Biochemist: The target is a DHH family phosphoesterase from Corynebacterium.

Its sequence is: MGADIQQINHNLFDAYSLDDMRLIGQVLAALRTEQSTHKSTRSNANIVIACVHHWMIEGHSRDAVESIADYVRGLYGVDLAVVLKEYSPETWTISLRSDSWDVVAVARKCGGGGHVHAAGMTLHGTEQEIIGSIMAAVAAAAETAKL

The starting minibinder is: DEERERRAALAIRVFIERFLRLFRELRQAEDDGDRERRRELFREFLEELPERLAEARDYVDPEDLDFLVQMYLYVQEEEARLQ

Predicted structure:
Amino acid sequence: MGADIQQINHNLFDAYSLDDMRLIGQVLAALRTEQSTHKSTRSNANIVIACVHHWMIEGHSRDAVESIADYVRGLYGVDLAVVLKEYSPETWTISLRSDSWDVVAVARKCGGGGHVHAAGMTLHGTEQEIIGSIMAAVAAAAETAKL
Amino acid sequence: DEERERRAALAIRVFIERFLRLFRELRQAEDDGDRERRRELFREFLEELPERLAEARDYVDPEDLDFLVQMYLYVQEEEARLQ
Repeated sequence: MGADIQQINHNLFDAYSLDDMRLIGQVLAALRTEQSTHKSTRSNANIVIACVHHWMIEGHSRDAVESIADYVRGLYGVDLAVVLKEYSPETWTISLRSDSWDVVAVARKCGGGGHVHAAGMTLHGTEQEIIGSIMAAVAAAAETAKL
Repeated sequence: DEERERRAALAIRVFIERFLRLFRELRQAEDDGDRERRRELFREFLEELPERLAEARDYVDPEDLDFLVQMYLYVQEEEARLQ
């Protein structure tokens, strides 16, 4: 029990300050889960959204903020991980991650790109507008995506 | 004091690392098709962490304690949703 905690101290978090760890924890504590029906399979898909607001980013390392996408992707039961990062007010750098979905298809509908399992885009607007745009792109990509 | 702050920092870091480790191990159990391991991982986390949260209350400031509690509740909700 105690030995396991000591071993954790040698993990990837040794490079992050306490404040960076607080940022990661706060974002993970506020995760949202959305559901989307995959039209061609008629199965539901779990979409997890992590939101990193501009006021949360100030004074933090960019590496800590960027690492959140990998943590969310690794969560159990996630078909699509969406990480919204507001590096400037109402300007969002968005990371998409999935092991099972073609996320670059989603990103392309928003003017972005990347790889089949890791893609991104930049969108402008309020958090609600951005989430709405992403969910619309997911729905559109699901209609045209092969199984 | 500075020692209390150091204890708080360590407690916060350990909790977050434990949370992320849970989900990495859950992911591995899913990849292995091991439903019994998944149940065990949730149970271990949810049984272990309440005492750690109670102990942290003594030296972690309220804002930090709040997000640690929310992380715990997130796991509780995920277990219910996925079971």

Structural biologist: Every structure here, and every gain, loss or lack of change in binding, is computed rather than measured.

Biochemist: The first step makes three replacements in the binder: I12R, F23W and R27I. What happens?

Structural biologist: All lie in helix 1. I12 touches target L18, F23 rests against target L75 and Y76, and R27 forms a hydrogen bond to the target's R73 backbone and a salt bridge to its D99. Predicted affinity decreases sharply, so the starting design remains our baseline, the best so far. No reliable binding arrangement emerges, and the three effects cannot be separated.

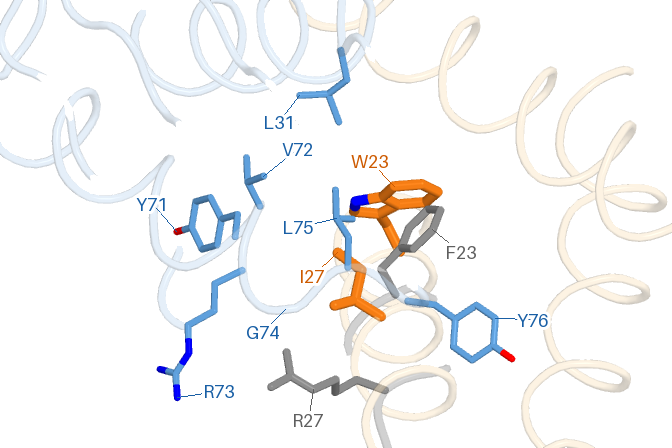
Binder R27I and F23W overlaid on the earlier pose near target R73, L75 and Y76, with old side chains gray, new ones orange and target residues blue. These views use one predicted model apiece and draw its polar contacts as dashes; the text goes by what most predictions agree on, which may be fewer bonds.

Biochemist: What about E30D?

Structural biologist: E30, in helix 1, lies against target Y76 and hydrogen-bonds to it. The replacement is predicted to strengthen binding and joins the baseline. D30 keeps both interactions, while binder F19 gains contact with target L75 and binder L20 loses target L28. The shorter acid may let the helix settle differently while still holding the tyrosine.

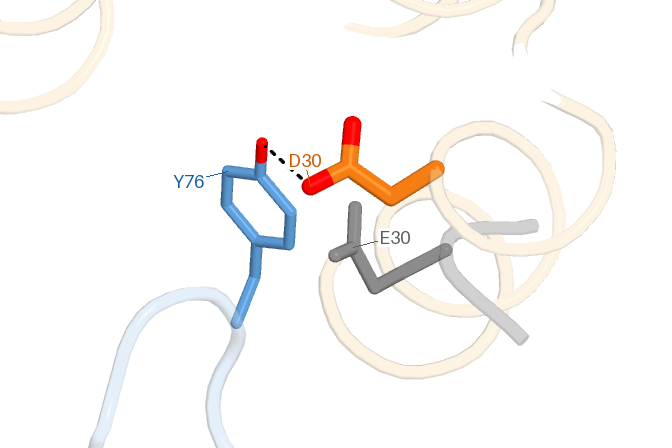
Binder E30D beside target Y76.

Biochemist: With D30 in place, how does F23L fare?

Structural biologist: The F23 ring sits against target L75 and Y76. This variant is a much poorer predicted binder, with no dependable placement on the target. Leucine is still hydrophobic, so the ring's size and flat shape probably matter.

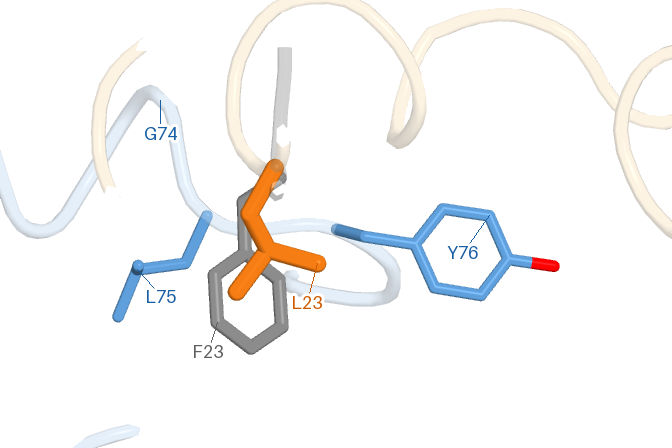
Binder F23L on the earlier pose, near target G74, L75 and Y76.

Biochemist: And R81Q, in helix 3?

Structural biologist: R81 only grazes target N46. The predicted effect is strongly negative, and the binder's position becomes uncertain. So faint a contact does not explain the loss.

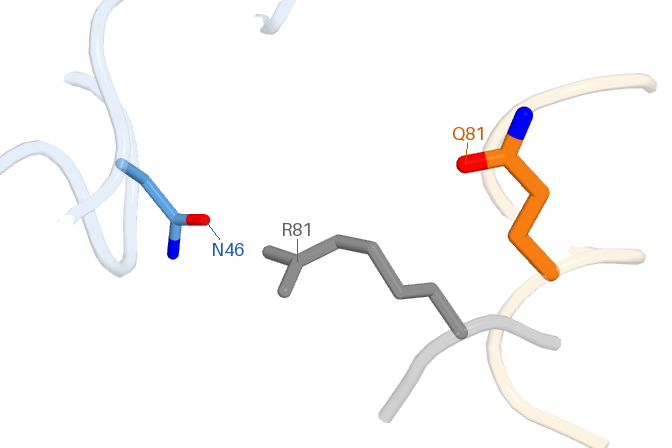
Binder R81Q beside target N46.

Biochemist: What do R18N, F67N and E78K do together?

Structural biologist: F67, in helix 3, covers target R22, G25 and Q26, while binder R18 and E78 make no lasting target contact. The set is predicted to destabilize the complex greatly, leaving no clear binding mode. A small polar asparagine may be a poor substitute for the ring, but the charge changes could also contribute.

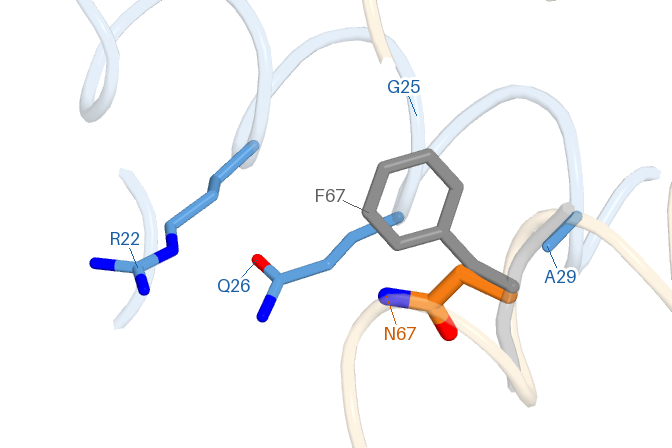
Binder F67N with target R22, G25, Q26 and A29.

Biochemist: How about reversing a charge with E17R?

Structural biologist: In this baseline, E17 of helix 1 has no consistent partner on the target. Predicted affinity decreases steeply, and the variant cannot be placed reliably. The contacts offer no explanation, though longer-range electrostatics might be involved.

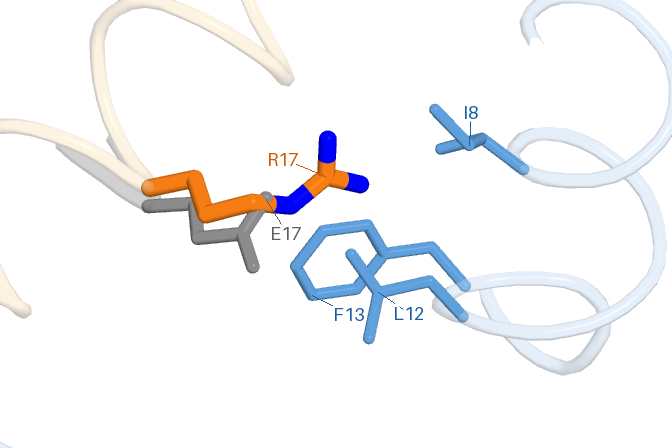
Binder E17R on the earlier pose, near target I8, L12 and F13.

Biochemist: What does F67S do?

Structural biologist: It removes the ring lying across target R22, G25 and Q26, and is predicted to weaken binding. Serine merely brushes target G25, Q26 and A29, and binder R13 loses its hydrogen bonds to the backbone of target F13 and Y16. A glycine leaves room on a helix surface, which phenylalanine probably fills better than serine.

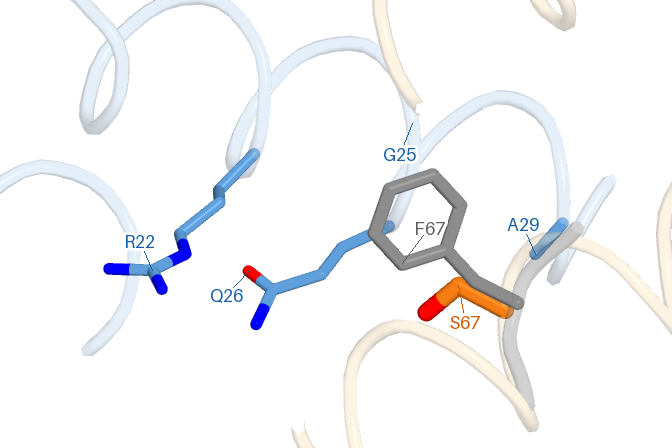
Binder F67S with target R22, G25, Q26 and A29.

Biochemist: And F23A?

Structural biologist: Here the ring contacting target L75 and Y76 shrinks to a methyl group. The predicted effect is large and negative. No convincing complex forms in the model, which again suggests that this patch needs a broad side chain.

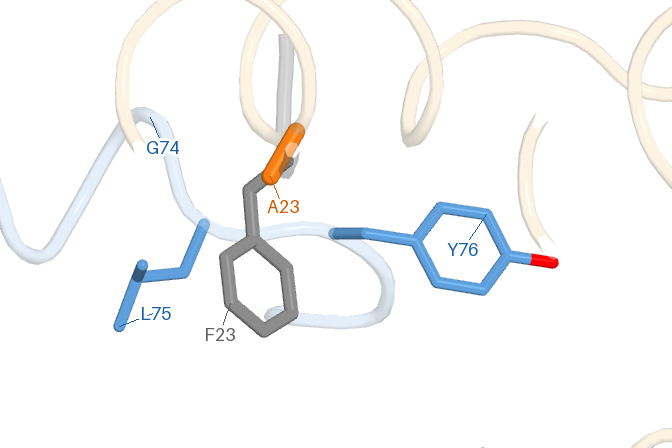
Binder F23A on the earlier pose, near target G74, L75 and Y76.

Biochemist: What comes of R81M?

Structural biologist: R81 has just its glancing contact with target N46. Methionine makes a far poorer predicted binder. It finds no steady partner, and binder R27 loses its hydrogen bond to the target's R73 backbone. Both glutamine and methionine remove a positive charge, so that charge may help indirectly.

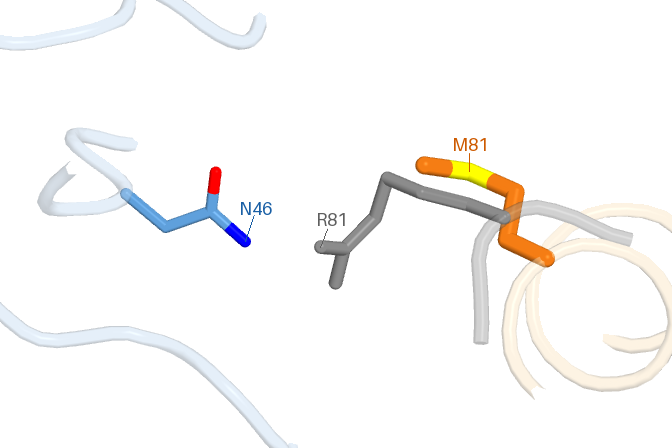
Binder R81M beside target N46.

Biochemist: This step combines R13E, F23Y and R27S. How does it compare?

Structural biologist: R13, in helix 1, bonds to the backbone of target F13 and Y16 and touches F13 and M21. Binder F23 and R27 both meet target Y76, with R27 also holding R73 and D99. Predicted affinity decreases greatly, and the new contacts are unresolved. Losing both arginines' polar links is a plausible cause, though tyrosine's added hydroxyl cannot be judged separately.

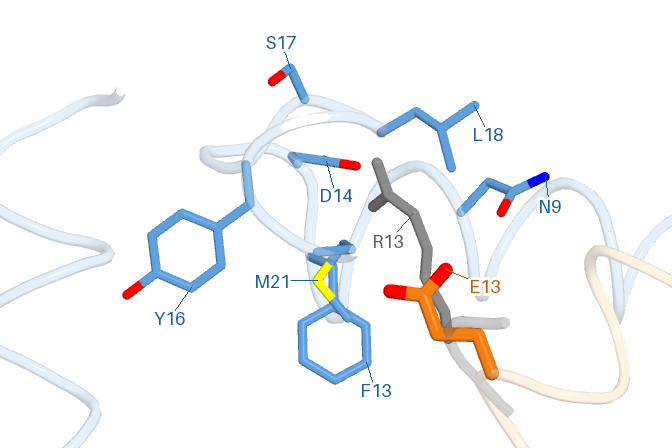
Binder R13E on the earlier pose, near target F13, D14, Y16 and M21.

Biochemist: What about R27V, F67I and M71R?

Structural biologist: R27 pairs with target D99, F67 covers the patch around target G25, and M71, in helix 3, meets target G25, L28 and A29. Together they are predicted to weaken binding severely, with no trustworthy arrangement. The lost salt bridge, the lost ring or a charge on a nonpolar patch could each be responsible.

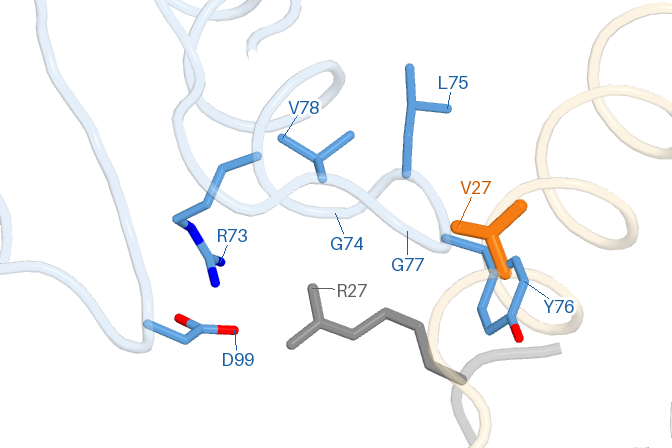
Binder R27V on the earlier pose, near target R73, Y76 and D99.

Biochemist: And I12Q alone?

Structural biologist: I12 leans on target L18. Glutamine is predicted to destabilize the complex substantially, and the binder has no settled position. A polar amide probably suits that leucine poorly, as may the arginine tried here earlier.

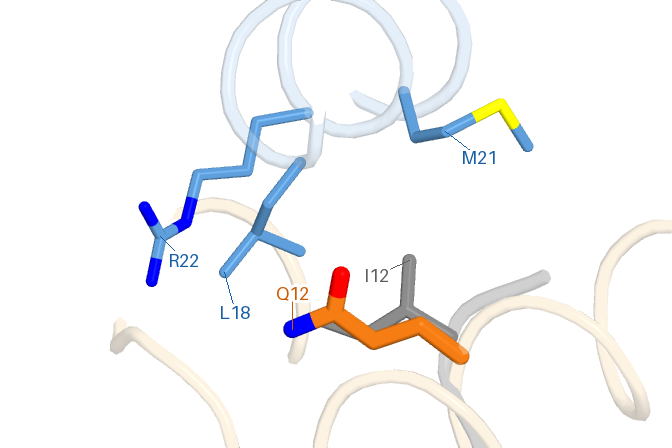
Binder I12Q on the earlier pose, near target L18, M21 and R22.

Biochemist: What follows from F23M, R27G and R38F?

Structural biologist: All three original residues touch target Y76, and R38, from helix 2, also hydrogen-bonds to it. The result is a much poorer predicted binder whose contacts cannot be assigned. The step may dismantle the tyrosine's surroundings, and glycine may also loosen helix 1.

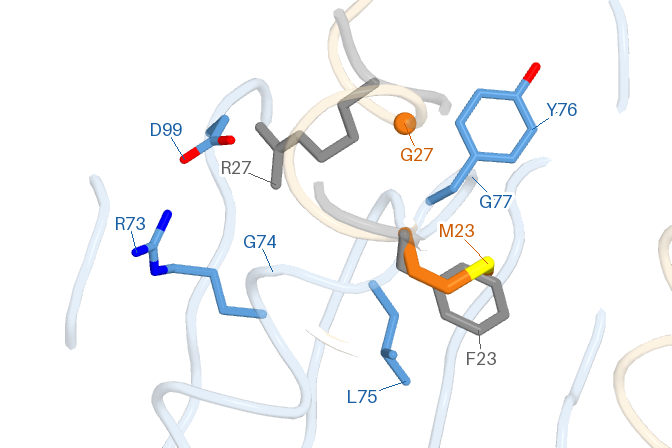
Binder R27G and F23M on the earlier pose, near target R73, L75, Y76 and D99.

Biochemist: How does D64E turn out?

Structural biologist: D64, in helix 3, lies against target R22 and forms a salt bridge with it. Predicted affinity decreases markedly, with no reliable placement. The charge is unchanged, so side-chain reach may matter, although the contacts hardly explain so large an effect.

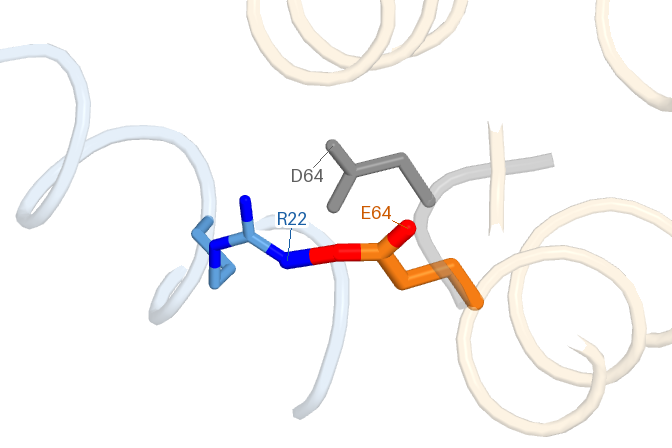
Binder D64E beside target R22.

Biochemist: What about R13I, L26F and R27L?

Structural biologist: The two arginines donate hydrogen bonds to the target backbone, and L26, also in helix 1, touches target Y76. The predicted effect is heavily negative, and no clear pose results. Nonpolar side chains cannot supply those bonds, which may explain it, but crowding by the new ring is also possible.

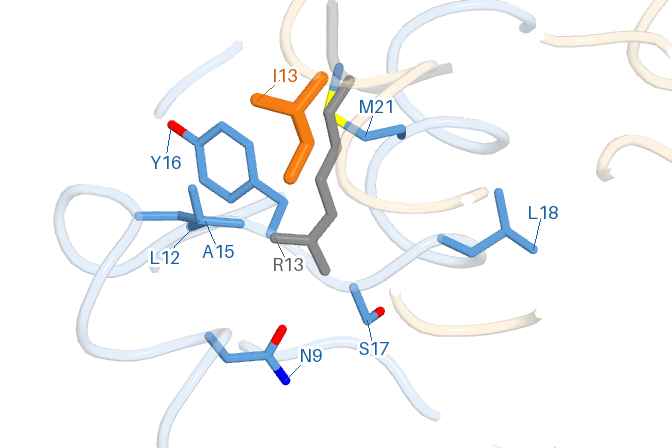
Binder R13I with target Y16, L18 and M21.

Biochemist: And F19V?

Structural biologist: F19 reaches from helix 1 to target L28 and L75. Valine is predicted to weaken binding greatly, leaving the interface undefined. It is probably too short to span both leucines, and its branching is less suited to a helix.

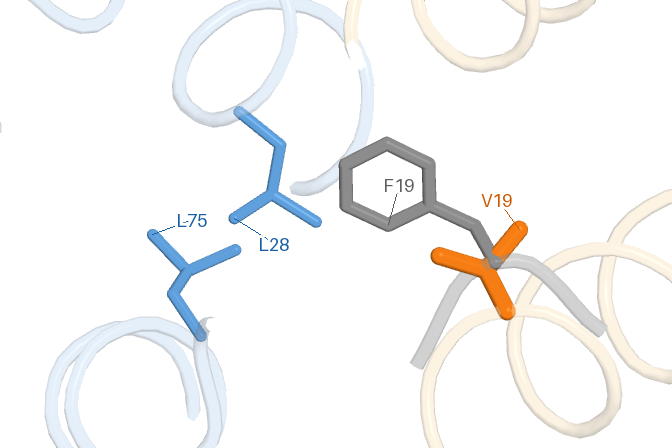
Binder F19V with target L28 and L75.

Biochemist: What is the effect of L26D?

Structural biologist: L26 offers a nonpolar surface to target Y76. There is a large decrease in predicted affinity, and no credible bound arrangement. Aspartate probably gives up that packing and is costly to shield from water.

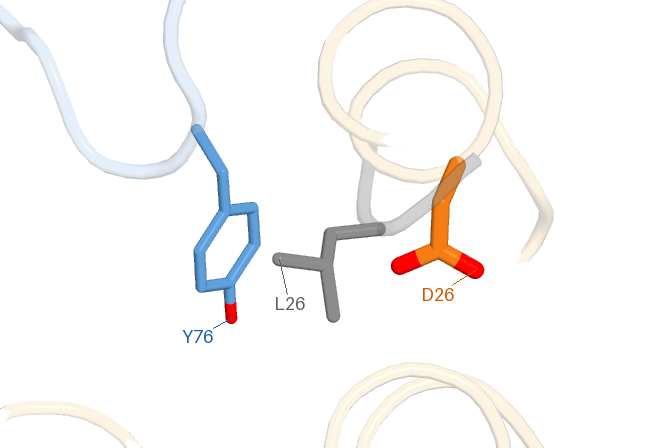
Binder L26D on the earlier pose, beside target Y76.

Biochemist: How do E5D, A9L and Y74M fare?

Structural biologist: In helix 1, E5 has no lasting target contact and A9 touches target L18. In helix 3, Y74 meets target L31. The combination is predicted to strengthen binding greatly and becomes the baseline. D5 now touches target L18, L9 spans target L18 and M21, and M74 rests on target A29.

Binder A8, I12 and I16 also gain contacts with target L18, M21 and I24, respectively. In exchange, binder F19 leaves target L75, and hydrogen bonds disappear from binder R13 to the target's F13 backbone and from binder R38 to target Y76. Broader hydrophobic packing probably outweighs those losses, but no single replacement can take the credit.

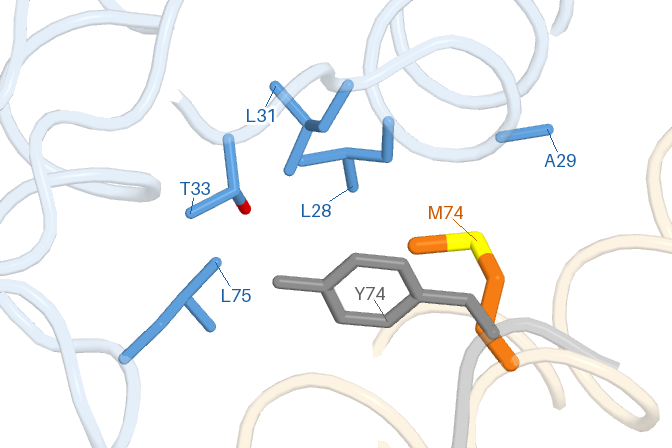
Binder Y74M with target L28, A29 and L31.

Biochemist: On that baseline, what do R13N, R27I and D30Y do?

Structural biologist: R13 now forms a salt bridge with target D14, R27 still holds target D99 and the R73 backbone, and D30 touches target Y76. The step is predicted to destabilize the complex severely, and its new contacts are uncertain. Removing both salt bridges may be the cause, or tyrosine may be too bulky at position 30.

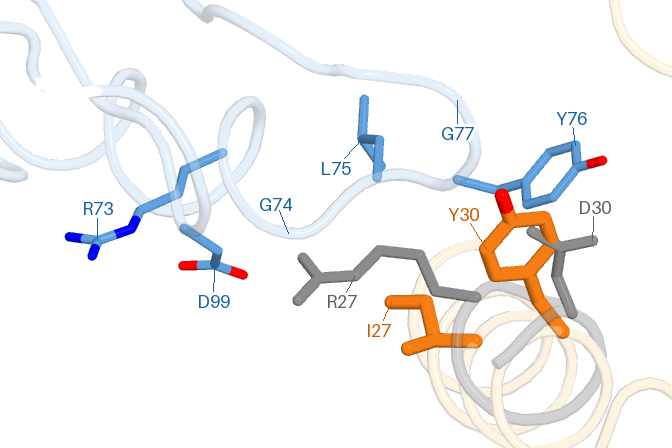
Binder R27I and D30Y on the earlier pose, near target R73, Y76 and D99.

Biochemist: Which design is best overall?

Structural biologist: The one carrying E30D together with E5D, A9L and Y74M. It is a far better predicted binder than the start, with a confidently modelled interface.

Its sequence is: DEERDRRALLAIRVFIERFLRLFRELRQADDDGDRERRRELFREFLEELPERLAEARDYVDPEDLDFLVQMYLMVQEEEARLQ

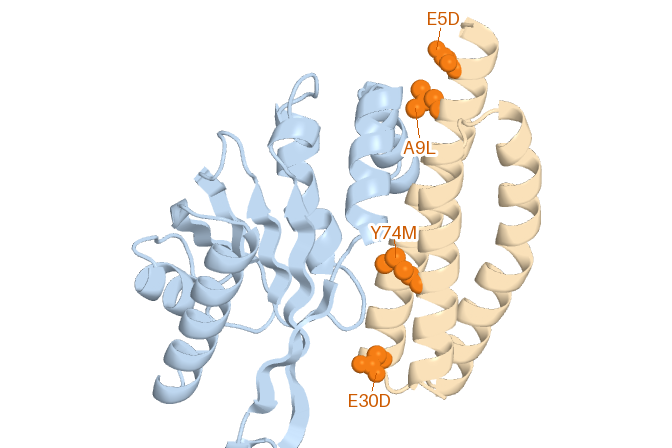
The whole final complex, with the target pale blue, the binder pale orange and side chains that differ from the start as orange spheres.

Biochemist: So what does this target want from a binder?

Structural biologist: The predictions favor broad nonpolar coverage of the target helix running from L18 to A29. The binder supplies L9, I12, I16 and L20 from helix 1, and F67, M71 and M74 from helix 3. Single replacements support a hydrophobic residue at 12 and large rings at 19 and 67, although F19 has no steady target contact in the final complex. D5, L9 and M74 are supported only as a group.

Around target Y76, they favor phenylalanine at binder position 23, leucine at 26 and aspartate over glutamate at 30. Complementary charges flank the packing: binder R13 pairs with target D14, binder R27 with target D99, and binder D61 and D64 with target R22. The case for those two arginines rests on their contacts and on combined replacements.

The predictions argue against shrinking those rings, putting polar groups at 12 or 26, or lengthening the acid at 64. They also favor keeping binder E17 and R81, a reminder that a residue with little visible contact is not necessarily free to change.